Design review of a minibinder against a Mycobacteriaceae peptidase

Target, a peptidase from Mycobacteriaceae (possibly a single domain of it): MSATALRIVLTHELFHYAARVDTALDAPRWLTEGVADFVARPTTSQPAEAPPAALPSDDDLDIPGPARSRAYDRAWWFTRFVADTYGTTKLRDLYLAACGPGHSDLPRAALEVLGTDAVGLLAGWQQWMSVSS

Starting binder: KKKITKEDLRSLLLSFLREDEDIIEFFGSGNFTEESVEEFVEENGDELEKELAKAANSDDDKDPYEFIYLLRRR

Predicted complex (target, then binder):
């Protein structure tokens, strides 16, 4: 494992440890993993694929092989989209609303925190992916 | 290949903590302290050391997401 990969892995796991009291056991894994990578990964890379047709899902992370790596990348790109468009404070608020104790589902959390419904959220992410590629 | 020890993990994490204030600010909790690193290493260091040794023994350039996925399934 390279030194860069080791730093990313260790910082990613430290994030989960530090966030554990603010993360429900039934939180969407893709979002908790995406935010862990938001913290851990350098922001110098650009999205390398076409905009996805749907928001990320936990099932995407369970597909073995290159598909899993792409699912982690998409989760990370989604968190970068939120931070870039709404700010890092709003990304944190979204994490607490969608992943924290007593959380709601993502569409409700996005409406409350970001002021957009699920259609607007997906469209905004897709547009961000198009411009950033 | 050199084995990454629990002591190596502590040293790396302390250096990351001092270099990357974004981890500290994201939650605003102050949970990212030297004490938190010591707790993390005490609670997770043996498991991380074991999993990193397994990764080093396989033919390499393994995708870090496969490693993260295995850790998170526990």
């Amino acid at each position: 494992m390279s030194a860069t990969a080791l730093r990313i892995v260790l910082t990613h796991e430290l994030f989960h440890y530090a966030a554990r009291v603010d993360t429900a056991l039934d939180a969407p894994r893709w979002l908790t993993e995406g935010v862990a990578d938001f913290v851990a990964r350098p922001t110098t890379s650009q999205p390398a694929e076409a905009p996805p047709a749907a928001l990320p899902s936990d099932d995407d992370l369970d597909i073995p092989g290159p598909a899993r790596s792409r699912a982690y990348d998409r989760a990370w790109w989604f968190t970068r989209f939120v931070a870039d468009t709404y700010g890092t404070t709003k990304l944190r608020d979204l994490y607490l609303a969608a992943c924290g104790p007593g959380h709601s589902d993502l569409p409700r959390a996005a409406l409350e925190v970001l002021g957009t419904d699920a259609v607007g959220l997906l469209a905004g992410w897709q547009q961000w992916m198009s411009v950033s590629s | 290949k050199k084995k990454i020890t629990k002591e190596d993990l502590r040293s790396l994490l302390l250096s990351f903590l001092r270099e990357d204030e974004d981890i500290i600010e994201f939650f605003g909790s102050g949970n990212f302290t030297e004490e938190s690193v010591e707790e993390f290493v005490e609670e997770n260091g043996d498991e991380l050391e074991k999993e990193l040794a397994k990764a080093a023994n396989s033919d390499d350039d393994k995708d870090p997401y496969e490693f993260i996925y295995l850790l998170r399934r526990r």

All structures and binding effects described here were computed, not observed in experiments.

The first step put tryptophan in place of the binder's Phe26 and phenylalanine in place of Leu48. Phe26, on helix 2, lay against a largely hydrophobic target patch including Phe15, Val35, Phe38, Val39 and Leu91, while Leu48, on helix 3, grazed the target's Leu10. The result was a poorer predicted binder and was dropped. Trp26 lost the target's Phe38 and Val39, although Phe48 reached its Leu10 and Glu13. The larger indole may have fitted the patch badly, but either mutation could have been responsible.

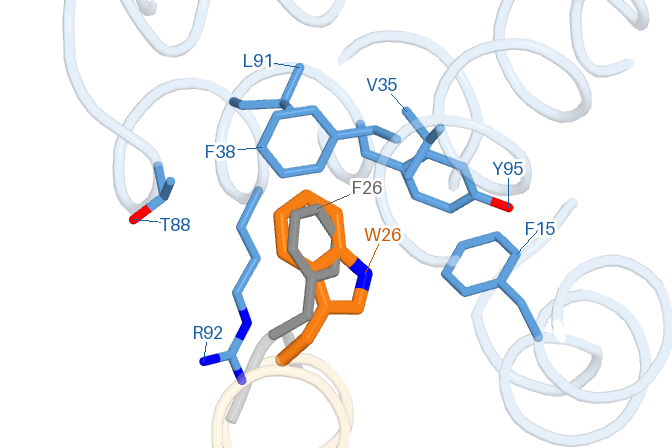
Tryptophan in place of Phe26 near the target's Phe15, Val35 and Leu91, with the old side chain gray, the new one orange and target residues blue. Only one of the repeated predictions is pictured each time, with dashes for its possible hydrogen bonds; only those that persist from model to model count as bonds in the text.

Next came alanine in place of Phe27 and threonine in place of Asp60. Phe27, on helix 2, touched the target's Phe15, Ala19, Arg92 and Tyr95; Asp60 sat in a loop with no lasting target contact. Predicted binding hardly moved, so the parent, the best design so far, stayed. Neither new residue engaged the target, suggesting that the ring at 27 mattered less than its contacts implied.

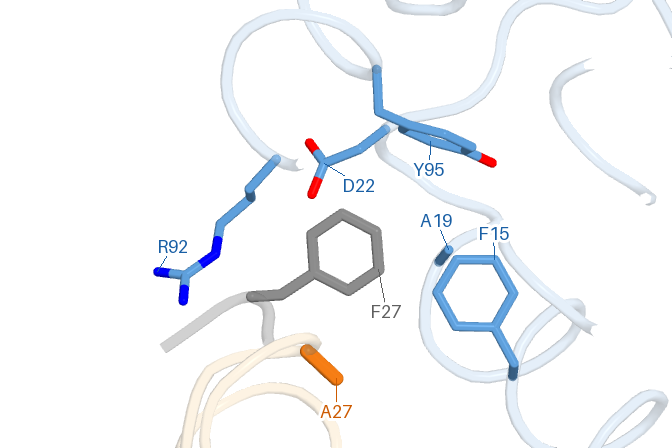
Alanine in place of Phe27, with the target's Phe15, Ala19, Arg92 and Tyr95.

Isoleucine in place of Leu9 was then paired with threonine in place of Ser36. From helix 1, Leu9 rested on the target's Leu10, and from helix 3, Ser36 just brushed its Tyr17. This pair was expected to help, and both mutations entered the parent. Ile9 kept the same partner, while Thr36 settled against the target's Tyr17 and Ala18. Threonine's extra methyl group plausibly filled space there, though its effect was not separated from that of Ile9.

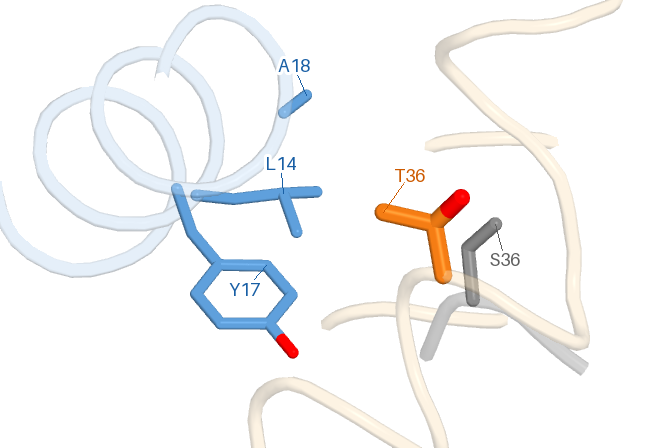
Threonine in place of Ser36, with the target's Leu14, Tyr17 and Ala18.

The following step tried leucine in place of Phe26, in the hydrophobic patch, and tyrosine in place of Leu48, at the edge of the target's Leu10. It was expected neither to help nor to hurt, and was not kept. Leu26 touched only the target's Thr88 and Arg92, while Tyr48 lay against its Leu10 and hydrogen-bonded to its Glu13. Gains at one site may have offset losses at the other.

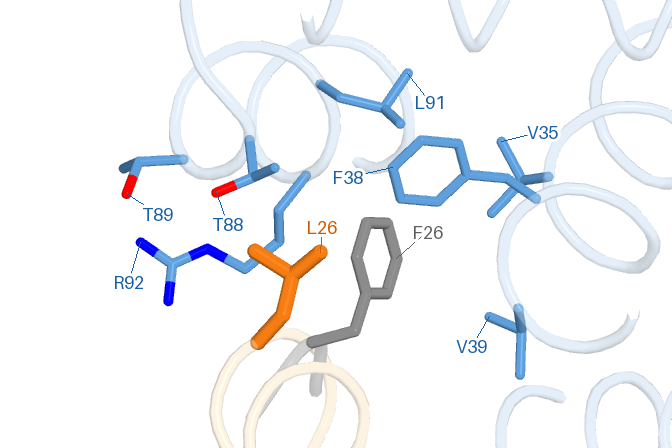
Leucine in place of Phe26, with the target's Val35, Phe38, Thr88 and Arg92.

Another step introduced glutamate in place of Leu12, which touched the target's Leu6 and Leu10 from helix 1, and leucine in place of Asp63, a loop residue hydrogen-bonded to the target's Ser69. The design was about as good a predicted binder as the parent, which was retained. Glu12 formed a salt bridge with the target's Arg7, and Leu63 lost the hydrogen bond. Exchanging one polar interaction for another apparently brought little.

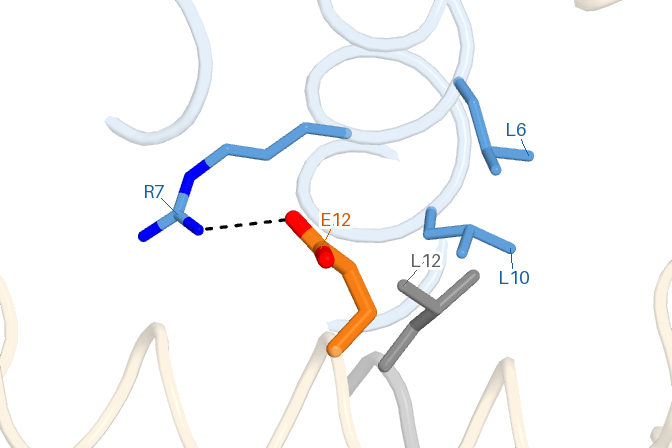
Glutamate in place of Leu12, with the target's Leu6, Arg7 and Leu10.

Helix 1 then received leucine in place of Ile9 and phenylalanine in place of Leu13. Both old residues touched the target's Leu10, and Leu13 also met its Leu14. These mutations were expected to hurt badly and were discarded. The new residues had the same partners, so contacts alone did not explain the drop. A rigid ring at 13 may have suited this leucine surface poorly, but the step also undid a mutation from the earlier gain.

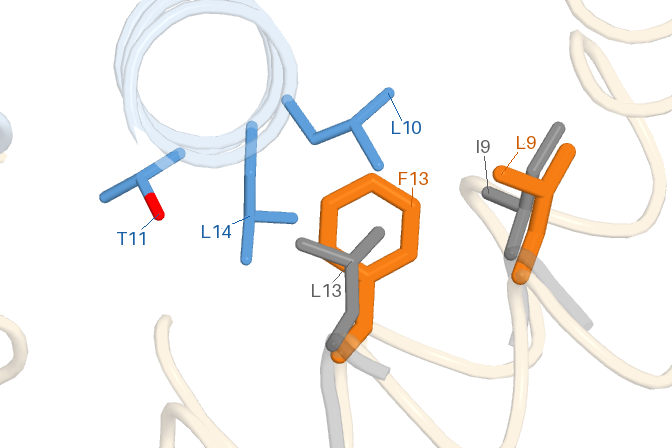
Phenylalanine in place of Leu13 and leucine in place of Ile9, with the target's Leu10, Thr11 and Leu14.

Glutamine in place of Phe26 came with methionine in place of Phe40. The former ring occupied the hydrophobic patch; the latter, on helix 3, covered the target's Glu13, Leu14 and Tyr17. Little changed in predicted binding, and the parent stood. Met40 preserved those contacts, whereas Gln26 kept just a hydrogen bond to the target's Thr88. The binder's Phe27 picked up the target's Val35 and Phe38, so a neighboring ring may have covered for the missing one.

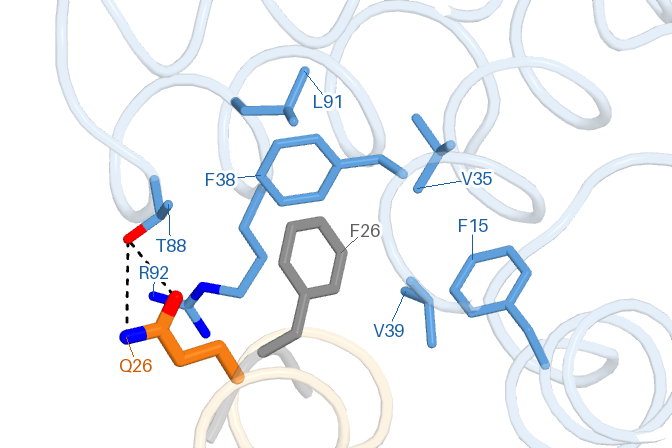
Glutamine in place of Phe26, with the target's Val35, Phe38 and Thr88.

The next step combined isoleucine in place of Thr36, beside the target's Tyr17 and Ala18, with leucine in place of Asp63, the partner of its Ser69. This was neither a better nor a poorer predicted binder and was set aside. Ile36 matched threonine's contacts, and Leu63 no longer engaged the target. Position 36 seemed to accept either branched side chain, and the hydrogen bond from 63 again looked dispensable.

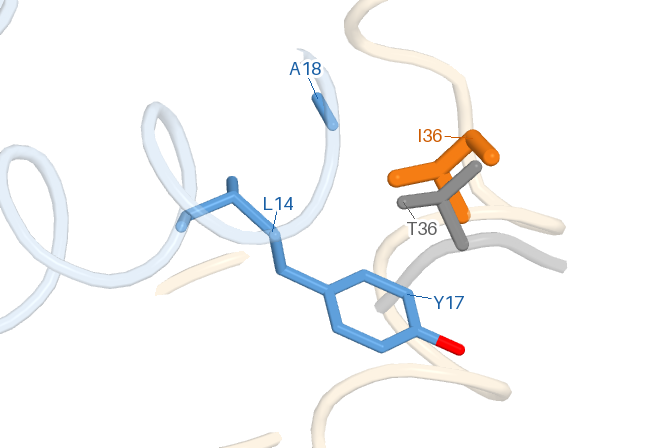
Isoleucine in place of Thr36, with the target's Leu14, Tyr17 and Ala18.

Two charged residues were replaced next, with alanine in place of Glu39 and valine in place of Lys62. Glu39 leaned on the target's Tyr17 from helix 3, and Lys62, in a loop, had no consistent partner. A better predicted binder emerged and became the parent. Ala39 still touched the target's Tyr17, while Val62 only skimmed its Met1. The contacts explained little, though alanine favors helices and may have supplied the packing without holding a charge against the ring.

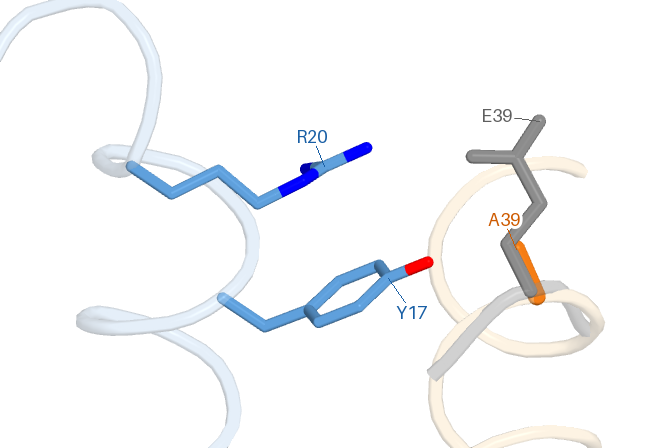
Alanine in place of Glu39, with the target's Tyr17 and Arg20.

On helix 4, a step placed aspartate in place of Pro64, which touched the target's Ala5, and phenylalanine in place of Tyr69, which rested on its Arg68. No real change in binding was expected, and neither was adopted. Asp64 hydrogen-bonded to the target's Ser2, and Phe69 met its Ser69 and Tyr72. However, the binder's Asp63 and Tyr65 lost hydrogen bonds to the target's Ser69 and Asp37, respectively, so the rearrangement may have been an even trade.

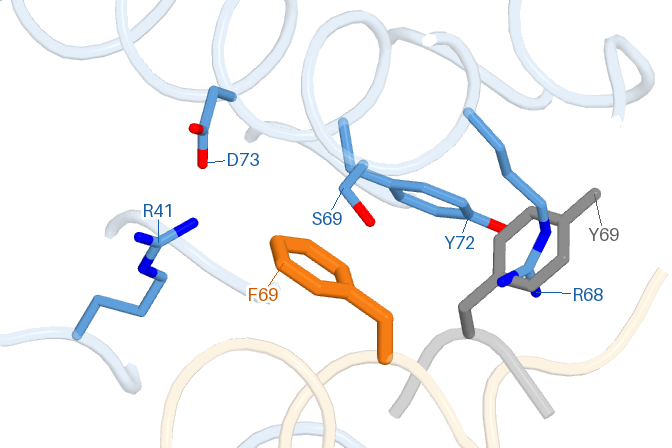
Phenylalanine in place of Tyr69, with the old binder laid onto the new pose and the target's Arg68, Ser69 and Tyr72.

Proline in place of Phe16 was tested alongside lysine in place of Glu66. Phe16, on helix 1, touched the target's Arg7 and Leu10, and Glu66, on helix 4, formed a salt bridge with its Arg68. The combination was expected to hurt and was rejected. Both new residues made only glancing contact, and the binder's Glu19 lost its salt bridge to the target's Arg7. Proline probably disturbed the helix, while lysine brought a positive charge toward an arginine; either could have accounted for the loss.

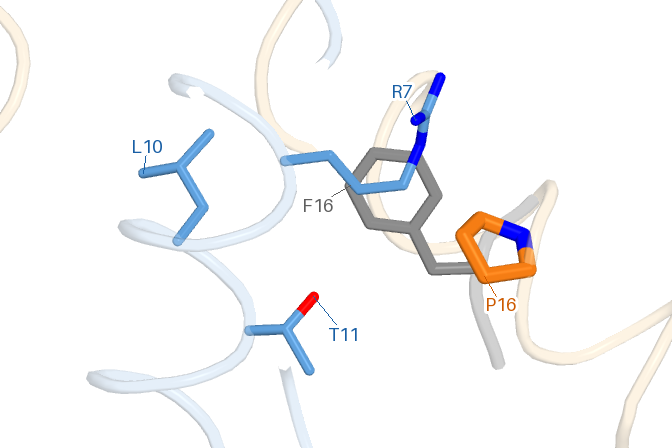
Proline in place of Phe16, with the target's Arg7, Leu10 and Thr11.

Then came methionine in place of Leu13, against the target's Leu10 and Leu14, and aspartate in place of Tyr69, against its Arg68. This made a far poorer predicted binder, leaving the parent unchanged. Met13 kept leucine's partners and Asp69 gained a salt bridge to the target's Arg68, but the binder's helix 2 lost some hydrophobic contacts. Both large drops had involved replacing Leu13, hinting that its shape mattered, although losing the ring at 69 could also have been costly.

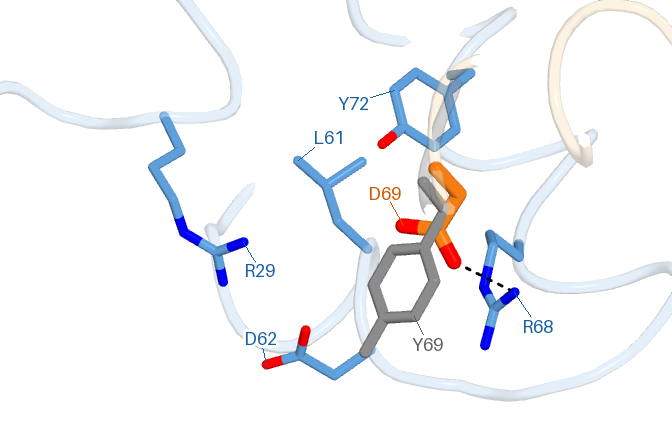
Aspartate in place of Tyr69, with the target's Asp62, Arg68 and Tyr72.

A further step set leucine in place of Phe26, which touched the target's Phe15, Val35, Leu91 and Arg92, and tryptophan in place of Phe27, which touched its Phe15, Ala19 and Tyr95. Predicted binding stayed level, and the pair was not carried forward. Leu26 withdrew toward the target's Thr88, while Trp27 took over its Val35, Leu91 and Arg92. Once more, these neighboring binder positions appeared able to share the patch.

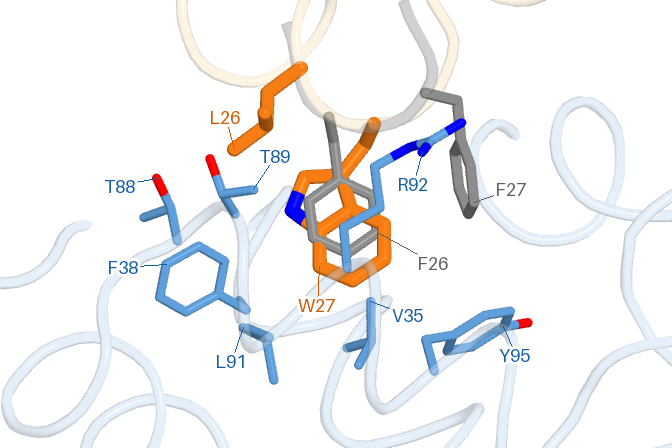
Tryptophan in place of Phe27 and leucine in place of Phe26, with the target's Val35, Thr88, Leu91 and Tyr95.

Tryptophan in place of Glu43 accompanied histidine in place of Arg72. Glu43, on helix 3, hydrogen-bonded to the target's Tyr17; Arg72, on helix 4, touched its His16 and formed salt bridges with its Glu13 and Glu33. The expected effect was negligible, so the parent remained. Trp43 lay against the target's Tyr17 without the hydrogen bond, and His72 hydrogen-bonded to its Glu13. The salt bridges were apparently replaceable.

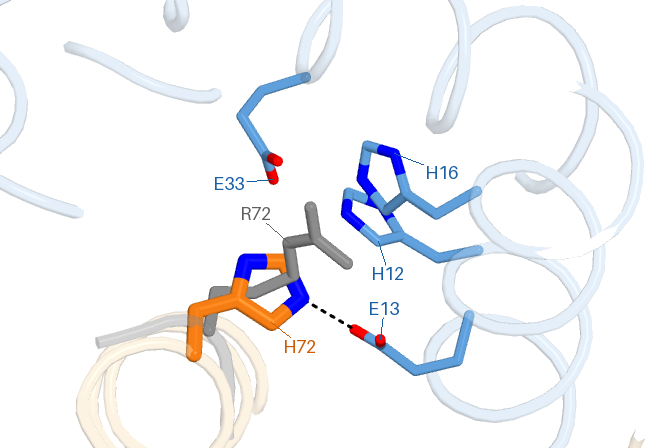
Histidine in place of Arg72, with the target's His12, Glu13, His16 and Glu33.

Another pairing was tyrosine in place of Phe27, near the target's Phe15, Ala19 and Tyr95, and glutamine in place of Arg72, the partner of its Glu13 and Glu33. It gave an equivalent predicted binder and was passed over. Tyr27 gained a hydrogen bond to the target's Asp22 but left its Tyr95, while Gln72 hydrogen-bonded to its His16 and Glu33. Neutral polar contacts again seemed sufficient at 72.

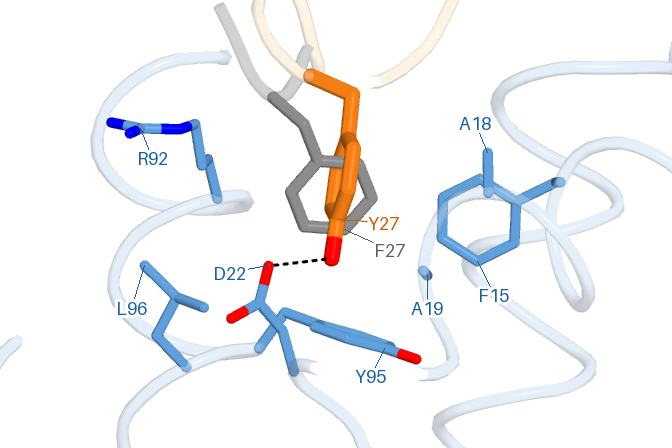
Tyrosine in place of Phe27, with the target's Phe15, Ala19, Asp22 and Tyr95.

Valine in place of Phe16, which touched the target's Arg7 and Leu10, was combined with glutamate in place of Arg72, which bridged to its Glu13 and Glu33. Together they were expected to help, and both were kept. Val16 touched only the target's Arg7, while the binder's Leu12 and Leu48 gained contacts with the target's Arg7 and Leu10, respectively. Glu72 hydrogen-bonded to the target's His12 and His16 despite lying close to both target glutamates. Those bonds may have outweighed the repulsion, or the smaller valine may have let the helices seat better; the step could not distinguish the two.

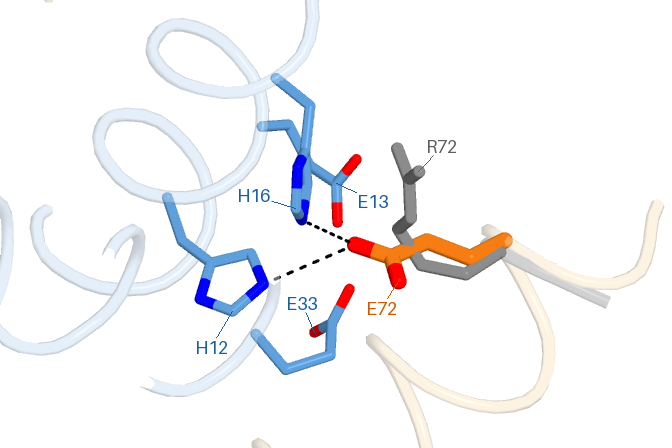
Glutamate in place of Arg72, with the target's His12, Glu13, His16 and Glu33.

That design was the best overall, a far better predicted binder than the start, with a confidently modelled interface. It carried the mutations to Ile9, Val16, Thr36, Ala39, Val62 and Glu72.

Final binder: KKKITKEDIRSLLLSVLREDEDIIEFFGSGNFTEETVEAFVEENGDELEKELAKAANSDDDVDPYEFIYLLERR

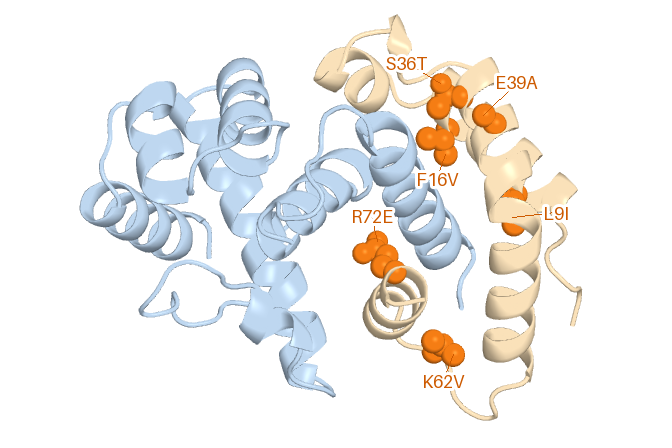
The whole final complex, with the target pale blue, the binder pale orange and side chains that differ from the start as orange spheres.

The predictions favored hydrophobic cover along the target helix bearing Leu10, Leu14 and Tyr17. On the binder, that meant isoleucine at 9, leucine at 13, a small branched residue at 36, alanine at 39 and phenylalanine or methionine at 40, with valine at 16 beside the target's Arg7. The patch around the target's Phe15 and Val35 accepted several arrangements at binder positions 26 and 27, all retaining at least one aromatic ring.

On binder helix 4, the favored design held Glu66 and a ring at 69 against the target's Arg68, and glutamate at 72 beside its histidines, though arginine, histidine and glutamine were tolerated at 72. The binder's Tyr65, Phe67 and Ile68 also carried the interface but were never varied.

The predictions argued most strongly against the designs that replaced Leu13, one of which also had aspartate at 69. They also disfavored proline at 16 with lysine at 66, and tryptophan at 26 with phenylalanine at 48. Because every step changed a pair of residues, these preferences remained inferences about individual positions.